# A minibinder for a winged helix-turn-helix regulator

The target is a winged helix-turn-helix transcriptional regulator from Enterobacteriaceae.

Target sequence: MAEGAKILGDRWVLLILREAFYGVTRFETMQTHTHITRQTLTTRLKTMTEMGLLRKVPYREAGARERYEYVLTDKS

Starting binder: QEEEEVEEILIEFLEAVEKLKRRFRRARRAGDDDAERLEKKLRQGKRILRIFRSLFSESGASPELIRKIEEVLQ

Co-folded model of the target and the binder:
Amino acid sequence: MAEGAKILGDRWVLLILREAFYGVTRFETMQTHTHITRQTLTTRLKTMTEMGLLRKVPYREAGARERYEYVLTDKS
Amino acid sequence: QEEEEVEEILIEFLEAVEKLKRRFRRARRAGDDDAERLEKKLRQGKRILRIFRSLFSESGASPELIRKIEEVLQ
Repeated sequence: MAEGAKILGDRWVLLILREAFYGVTRFETMQTHTHITRQTLTTRLKTMTEMGLLRKVPYREAGARERYEYVLTDKS
Repeated sequence: QEEEEVEEILIEFLEAVEKLKRRFRRARRAGDDDAERLEKKLRQGKRILRIFRSLFSESGASPELIRKIEEVLQ
């Protein structure tokens, strides 16, 4: 029985963690590197953040609206 | 097929962490200023491996793959 409850063991979670390990923090860059759909990447990042694997870090360029980067947490 | 893709990603990452582990040990022995940076990165890679071990133990991942993760974590 395959369910959405196994999201954390799927290939997208692995790819996202690998990207974050290599220093990729921005959504668009992760999407380009992994080819994960926007909708799936949004869902996985949300879940990974809620579980404490990632944290959202506010990111701003001068005059731009607030954006977020996704950074591996220190928790082990 | 999806299981095969997951295993390929994990094996590739294991190899990257093993390589990093060797680089760290070499830098430490040589007194290289880069050793501190490598140690931080190695800790981060090991943390990701612990996450994978926990997740894949529940999902029935190959025992051999789990054992390899544990070897790299040492």

All structures and binding outcomes here are computed predictions, not experimental measurements.

## Both helices along the target's hydrophobic face

The starting binder serves as the template, the best design so far. The first candidate has glycine in place of Phe13, phenylalanine in place of Leu42 and valine in place of Ile48. On binder helix 1, Phe13 lies against target Arg18 and Phe21. On helix 2, Leu42 has no lasting target contact, while Ile48 meets target Leu17, Phe21 and Leu72.

The candidate ranks worse. Gly13 and Phe42 engage nothing steadily, and Val48 keeps only target Phe21. Losing the ring at 13 is a plausible cost, particularly as glycine also tends to destabilize helices.

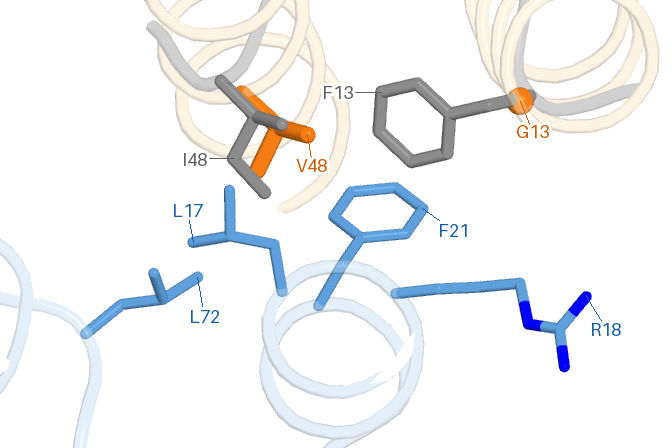
Valine in place of Ile48 and glycine in place of Phe13 (old side chains gray, new orange), with target Leu17, Arg18, Phe21 and Leu72 in blue. Only one of the repeated predictions is pictured each time, with dashes for its possible hydrogen bonds; the text counts only contacts that most of the models share.

Next come alanine in place of Val6, phenylalanine in place of Ile51 and leucine in place of Phe56. Val6 touches target Arg11 and Leu14, Ile51 target Leu53, and Phe56 target Leu14. Computed binding goes down. Ala6 only grazes the target, Phe51 reaches target Ile7 and Leu53, and Leu56 moves to target Leu8. Binder Ile48 also loses target Leu17, so the new contacts may not repay the lost packing.

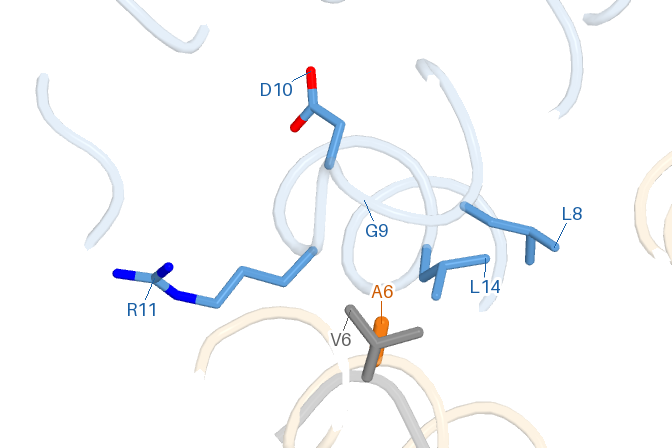
Alanine in place of Val6, with target Leu8, Arg11 and Leu14.

Another candidate puts leucine in place of both Phe13, the partner of target Arg18 and Phe21, and Lys41, which rests on target Phe21 and hydrogen-bonds to its backbone. The calculation disfavors the pair. Leu13 keeps both partners, but Leu41 hardly reaches the target. A leucine side chain cannot donate the hydrogen bond, which may explain part of the loss.

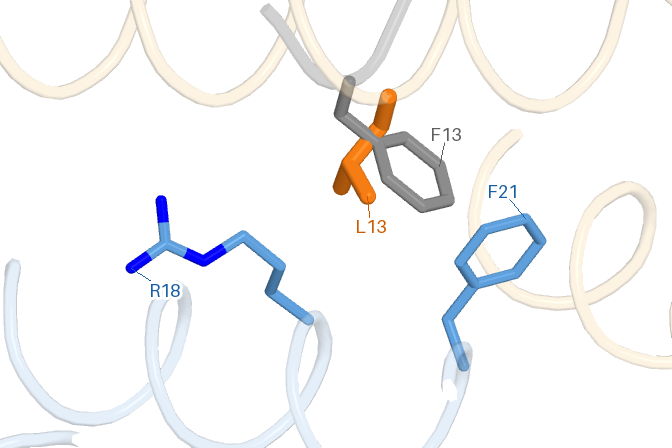
Leucine in place of Phe13, beside target Arg18 and Phe21.

Valine in place of Ile48 now comes alone, shortening the side chain that meets target Leu17, Phe21 and Leu72. It is predicted to be harmless. Val48 retains only target Leu72, so isoleucine's extra reach appears dispensable, and the first candidate's loss probably involved its other substitutions. The template stays unchanged.

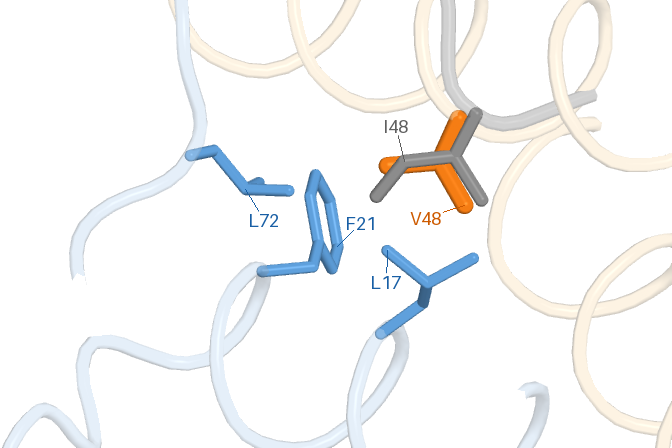
Valine in place of Ile48, among target Leu17, Phe21 and Leu72.

Glutamine in place of Glu12 is paired with valine in place of Phe56. The glutamate forms a salt bridge with target Arg18, and the ring leans on target Leu14. The ranking holds about level, and neither is kept. Gln12 just brushes target Arg18 and Val56 has no stable contact, suggesting that neither original interaction is essential.

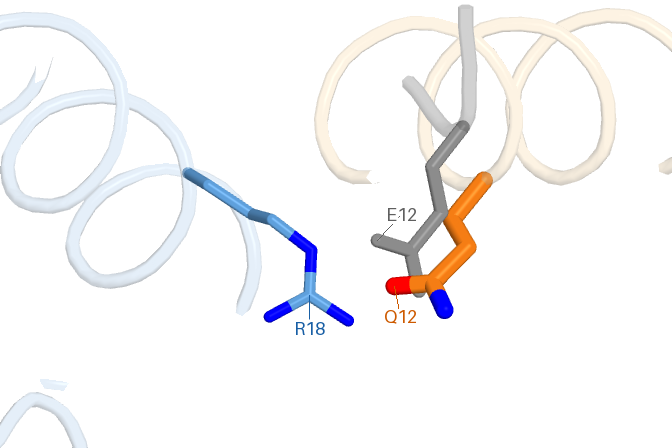
Glutamine in place of Glu12, next to target Arg18.

Phenylalanine in place of Ile9 changes a residue seated among target Arg11, Leu14 and Leu15. This is predicted to diminish binding. The ring lies against target Leu14 and Arg18, while binder Glu12 loses its salt bridge and binder Arg47 its bond to the backbone of target Thr73. The ring may be too bulky to fit without disturbing other contacts.

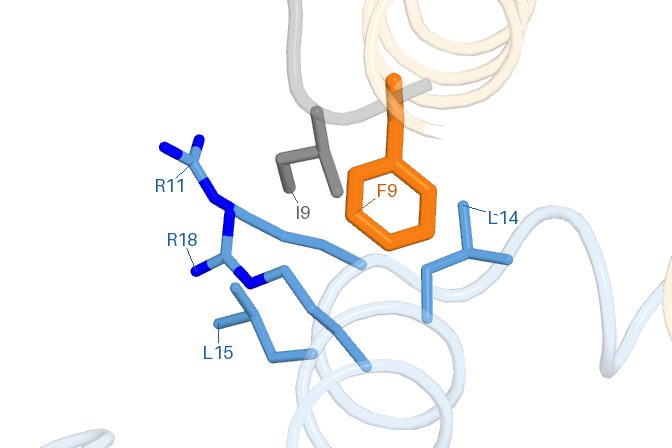
Phenylalanine in place of Ile9, with target Arg11, Leu14, Leu15 and Arg18.

On helix 2, valine in place of Gly45 accompanies lysine in place of Ile48. Gly45 skims target Phe21, and Ile48 covers target Leu17, Phe21 and Leu72. This candidate ranks far worse. No reliable bound arrangement emerges, so there are no contacts to interpret. Burying a charge among hydrophobic residues could be responsible, as could crowding where glycine left room.

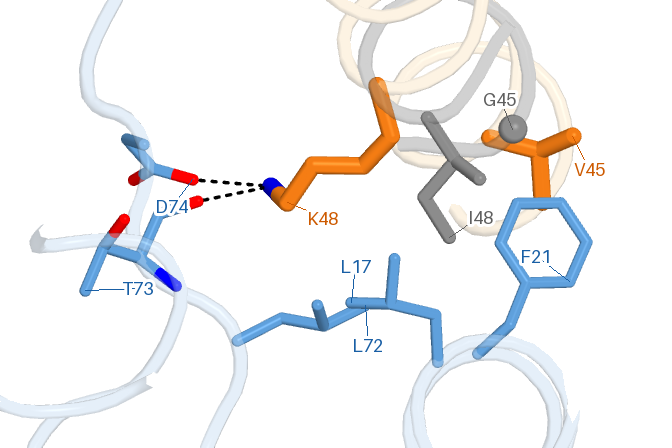
Lysine in place of Ile48 and valine in place of Gly45, with target Leu17, Phe21 and Leu72.

## Helix 2 and the target's loops

Tyrosine in place of Leu55 alters a residue that rests against target Leu8. The substitution is predicted to be helpful and enters the template. Tyr55 lies on target Gly9 and hydrogen-bonds to its backbone. Glycine leaves the main chain accessible, which probably suits a flat ring with a polar tip.

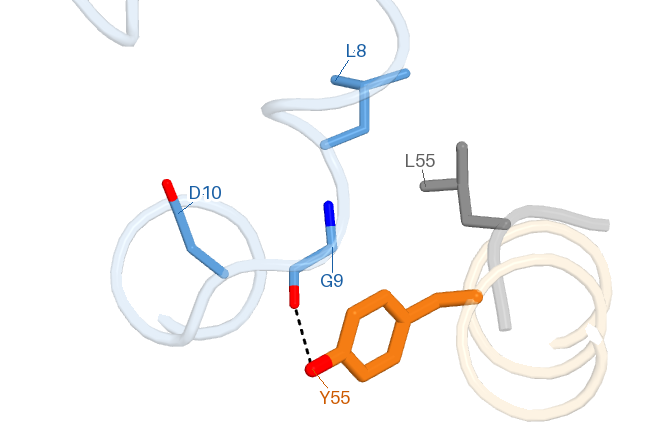
Tyrosine in place of Leu55, beside target Leu8, Gly9 and Asp10.

That template receives methionine in place of Arg47 and lysine in place of Ser59. Arg47 hydrogen-bonds to target Thr73 and to the backbone there and at target Lys75; Ser59 has no steady partner. Computed binding goes up, and both are carried forward.

Met47 settles against target Leu72 and Thr73, Lys59 lightly touches target Gly9, and binder Arg43 gains a salt bridge with target Asp74. Nonpolar packing with a charge pair alongside may suit this edge better than the old hydrogen bonds, though neither substitution can be credited separately.

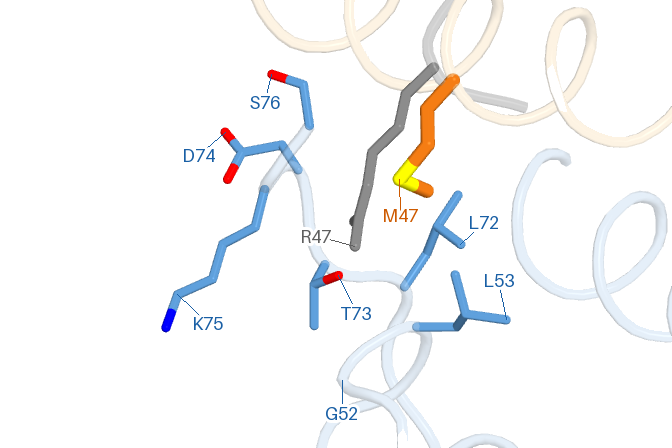
Methionine in place of Arg47, with target Leu53 and the stretch from Leu72 to Ser76.

The following candidate has tyrosine in place of Lys41 and arginine in place of Tyr55. Lys41 still bonds to the backbone of target Phe21, and Tyr55 now spreads over target Gly9, Asp10 and Leu14. The combination is predicted to be harmful. Arg55 contacts and hydrogen-bonds to target Gly9 but covers less surface, and Tyr41 scarcely meets target Phe21. Either the reduced packing or the lost lysine bond could account for it.

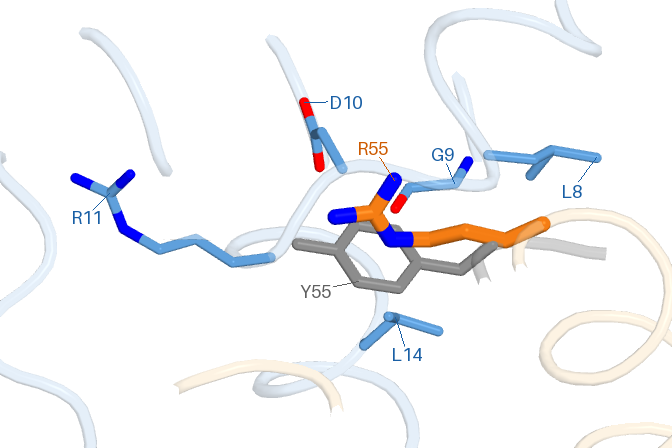
Arginine in place of Tyr55, with target Gly9, Asp10 and Leu14.

Methionine in place of Gln44 comes with tryptophan in place of Tyr55. Gln44 touches target Phe21, Leu72 and Asp74 and bonds to that leucine's backbone; Tyr55 covers target Gly9, Asp10 and Leu14. The calculation strongly disfavors this candidate. Met44 keeps target Phe21 and Leu72 without the hydrogen bond, and Trp55 only skims target Ala5 and Asp10. Helix 2 probably loses purchase at both sites.

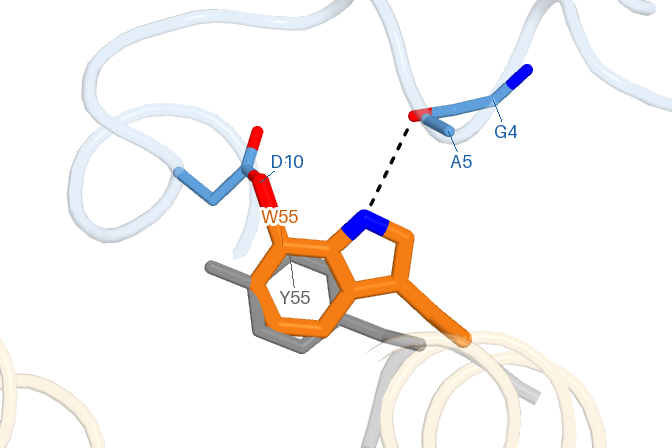
Tryptophan in place of Tyr55 near target Gly4, Ala5 and Asp10, with the old binder laid onto the new pose.

## Around target Leu17 and Phe21

Valine in place of Ile51 trims a residue that, in this template, contacts target Leu8, Leu14, Leu17 and Leu53. Computed binding is essentially unchanged, and the template stands. Val51 gives up target Leu53, which binder Met47 picks up, perhaps compensating.

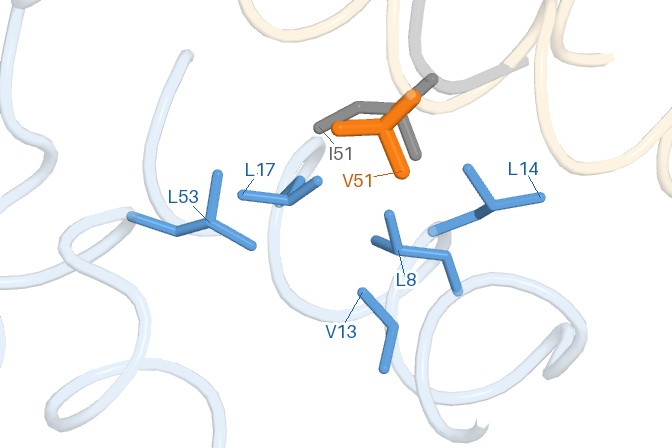
Valine in place of Ile51, among target Leu8, Leu14, Leu17 and Leu53.

On helix 1, methionine in place of Leu20 lengthens a side chain that only just reaches target Phe21. It ranks worse. Met20 makes fuller contact with that ring, so the contacts do not explain the result.

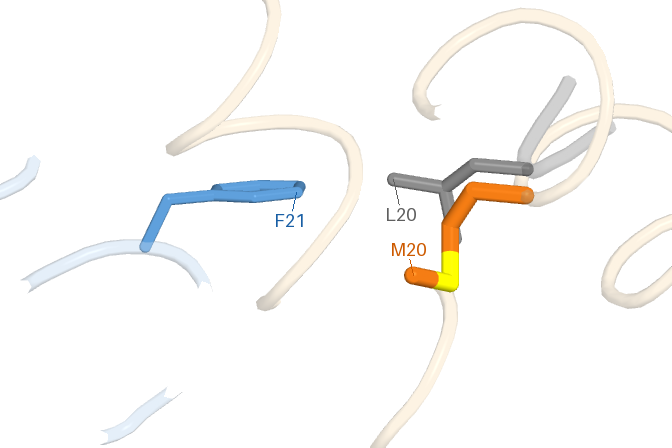
Methionine in place of Leu20, beside target Phe21.

Arginine in place of Glu5 is combined with tryptophan in place of Phe13. Glu5 forms a salt bridge with target Arg11, and Phe13 sits against target Phe21. Computed binding drops sharply. Arg5 finds no lasting partner, while Trp13 spans target Arg18, Phe21 and Tyr22. Charge repulsion near target Arg11 is a reasonable suspect, but the larger ring may also fit poorly.

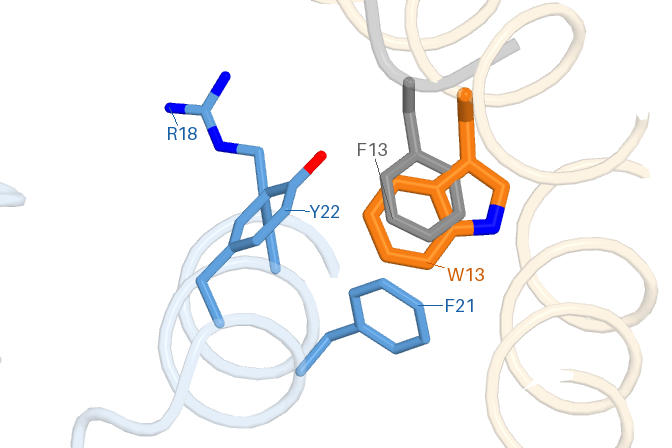
Tryptophan in place of Phe13, with target Arg18, Phe21 and Tyr22.

Then come isoleucine in place of Lys41, the hydrogen-bond donor to target Phe21, and methionine in place of Ile51, which lies among target Leu8, Leu14, Leu17 and Leu53. They are predicted to diminish binding greatly. Ile41 touches target Phe21 without the bond, Met51 misses target Leu14, and binder Gln44 loses target Phe21. Each replacement of Lys41 has accompanied a decline, suggesting that its bond matters, although none came alone.

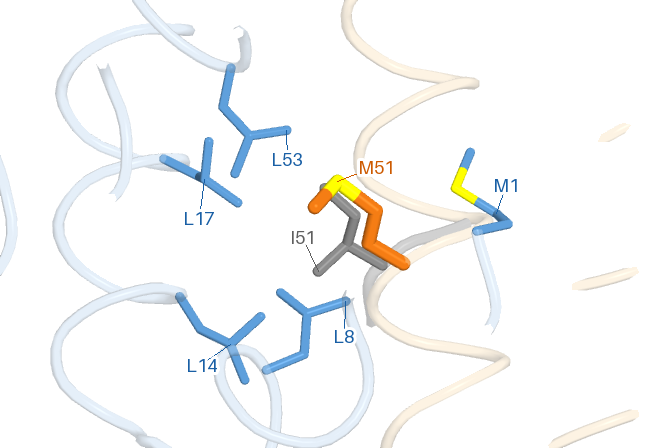
Methionine in place of Ile51, with target Leu8, Leu14, Leu17 and Leu53.

## Target Arg11 and the neighboring leucines

Aspartate in place of Glu2 shortens a residue that lies along target Arg11 and forms a salt bridge with it. The change is predicted to be neutral and is not retained. Asp2 preserves both interactions, although binder Glu5 loses its own bridge. Either acid seems adequate at position 2.

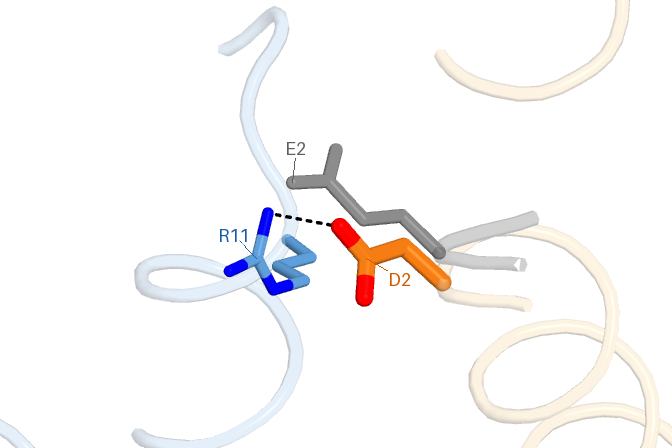
Aspartate in place of Glu2, next to target Arg11.

Another candidate combines leucine in place of Ile9, valine in place of Ile48 and tyrosine in place of Phe52. Here Ile9 touches target Leu15 and Arg18, Ile48 target Leu17, Phe21 and Leu72, and Phe52 target Leu14. It ranks about the same, leaving the template as it is.

The binder shifts: Leu9 meets target Leu14 and Leu15, Val48 keeps target Leu17 and Leu72, and Tyr52 bonds to the backbone of target Leu8. Binder Gln44, Ile51 and Tyr55 each lose some packing, so gains and losses may cancel.

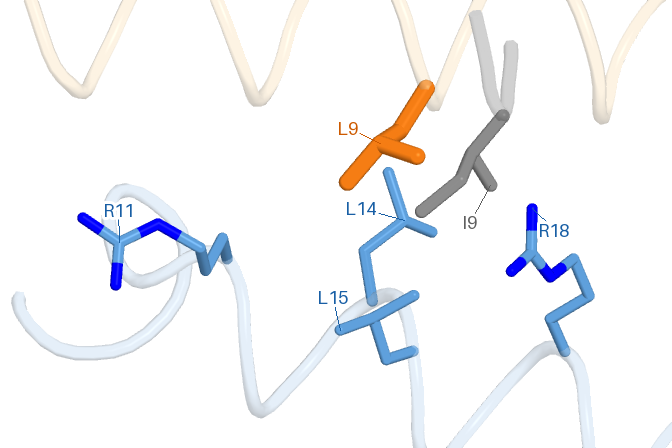
Leucine in place of Ile9, with target Arg11, Leu14, Leu15 and Arg18.

Arginine in place of Glu36 comes with valine in place of both Ile48 and Ile51. Glu36 has no regular target contact; Ile48 meets target Leu17, Phe21 and Leu72, and Ile51 target Leu8, Leu14, Leu17 and Leu53. The calculation favors this candidate, which becomes the template.

Val48 holds target Leu17 and Leu72, Val51 holds target Leu14, Leu17 and Leu53, and Arg36 remains unengaged. These contacts offer no clear reason for the gain. Each valine was about neutral alone, so their combination or an indirect effect of the charge reversal may be responsible.

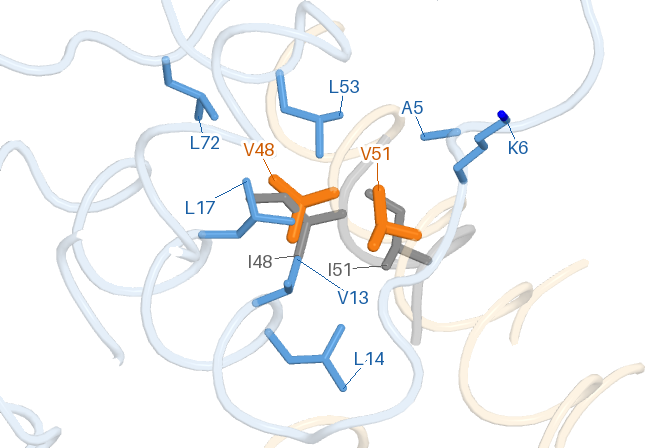
Valine in place of Ile51 and Ile48, with target Leu14, Leu17, Leu53 and Leu72.

## The whole interface

This last template is the best design overall and ranks far better than the start. It carries Arg36, Met47, Val48, Val51, Tyr55 and Lys59, and its interface is predicted with confidence.

Final binder: QEEEEVEEILIEFLEAVEKLKRRFRRARRAGDDDARRLEKKLRQGKMVLRVFRSYFSEKGASPELIRKIEEVLQ

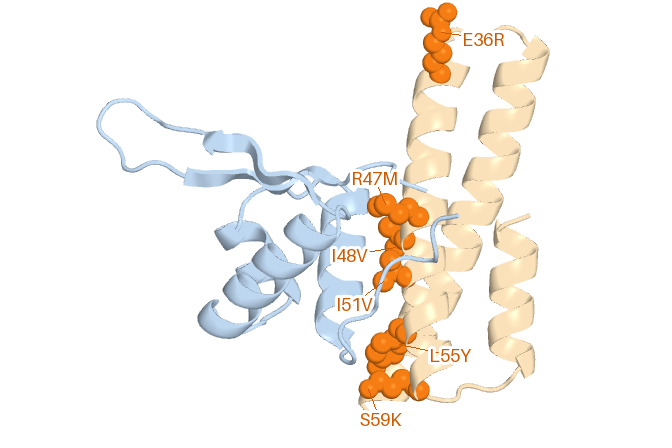
The final complex, with the target pale blue, the binder pale orange and side chains that differ from the start as orange spheres.

The predictions favor a compact hydrophobic center with polar contacts around it. Valine or isoleucine at binder positions 48 and 51, together with Phe52, covers target Leu14, Leu17, Leu53 and Leu72. On helix 1, the preference is for an aliphatic residue at 9, phenylalanine at 13 against target Phe21, and acids at 2 and 5 facing target Arg11.

Around that center, the favored design makes use of the target's backbone. Binder Lys41, Gln44, Ser54 and Lys59 hydrogen-bond to it at target Phe21, Leu72, Ala5 and Gly9, respectively. Tyrosine at 55, lying over the target's Gly9 loop, is the only substitution predicted to boost binding on its own. Methionine at 47 is favored together with lysine at 59, with binder Arg43 pairing with target Asp74.

The predictions argue directly against phenylalanine at 9 and methionine at 20. Less certainly, because these came in combinations, they disfavor replacing binder Phe13 or Lys41, reversing the charge at 5, pairing methionine at 44 with tryptophan at 55, and introducing bulk at 45 with a charge at 48.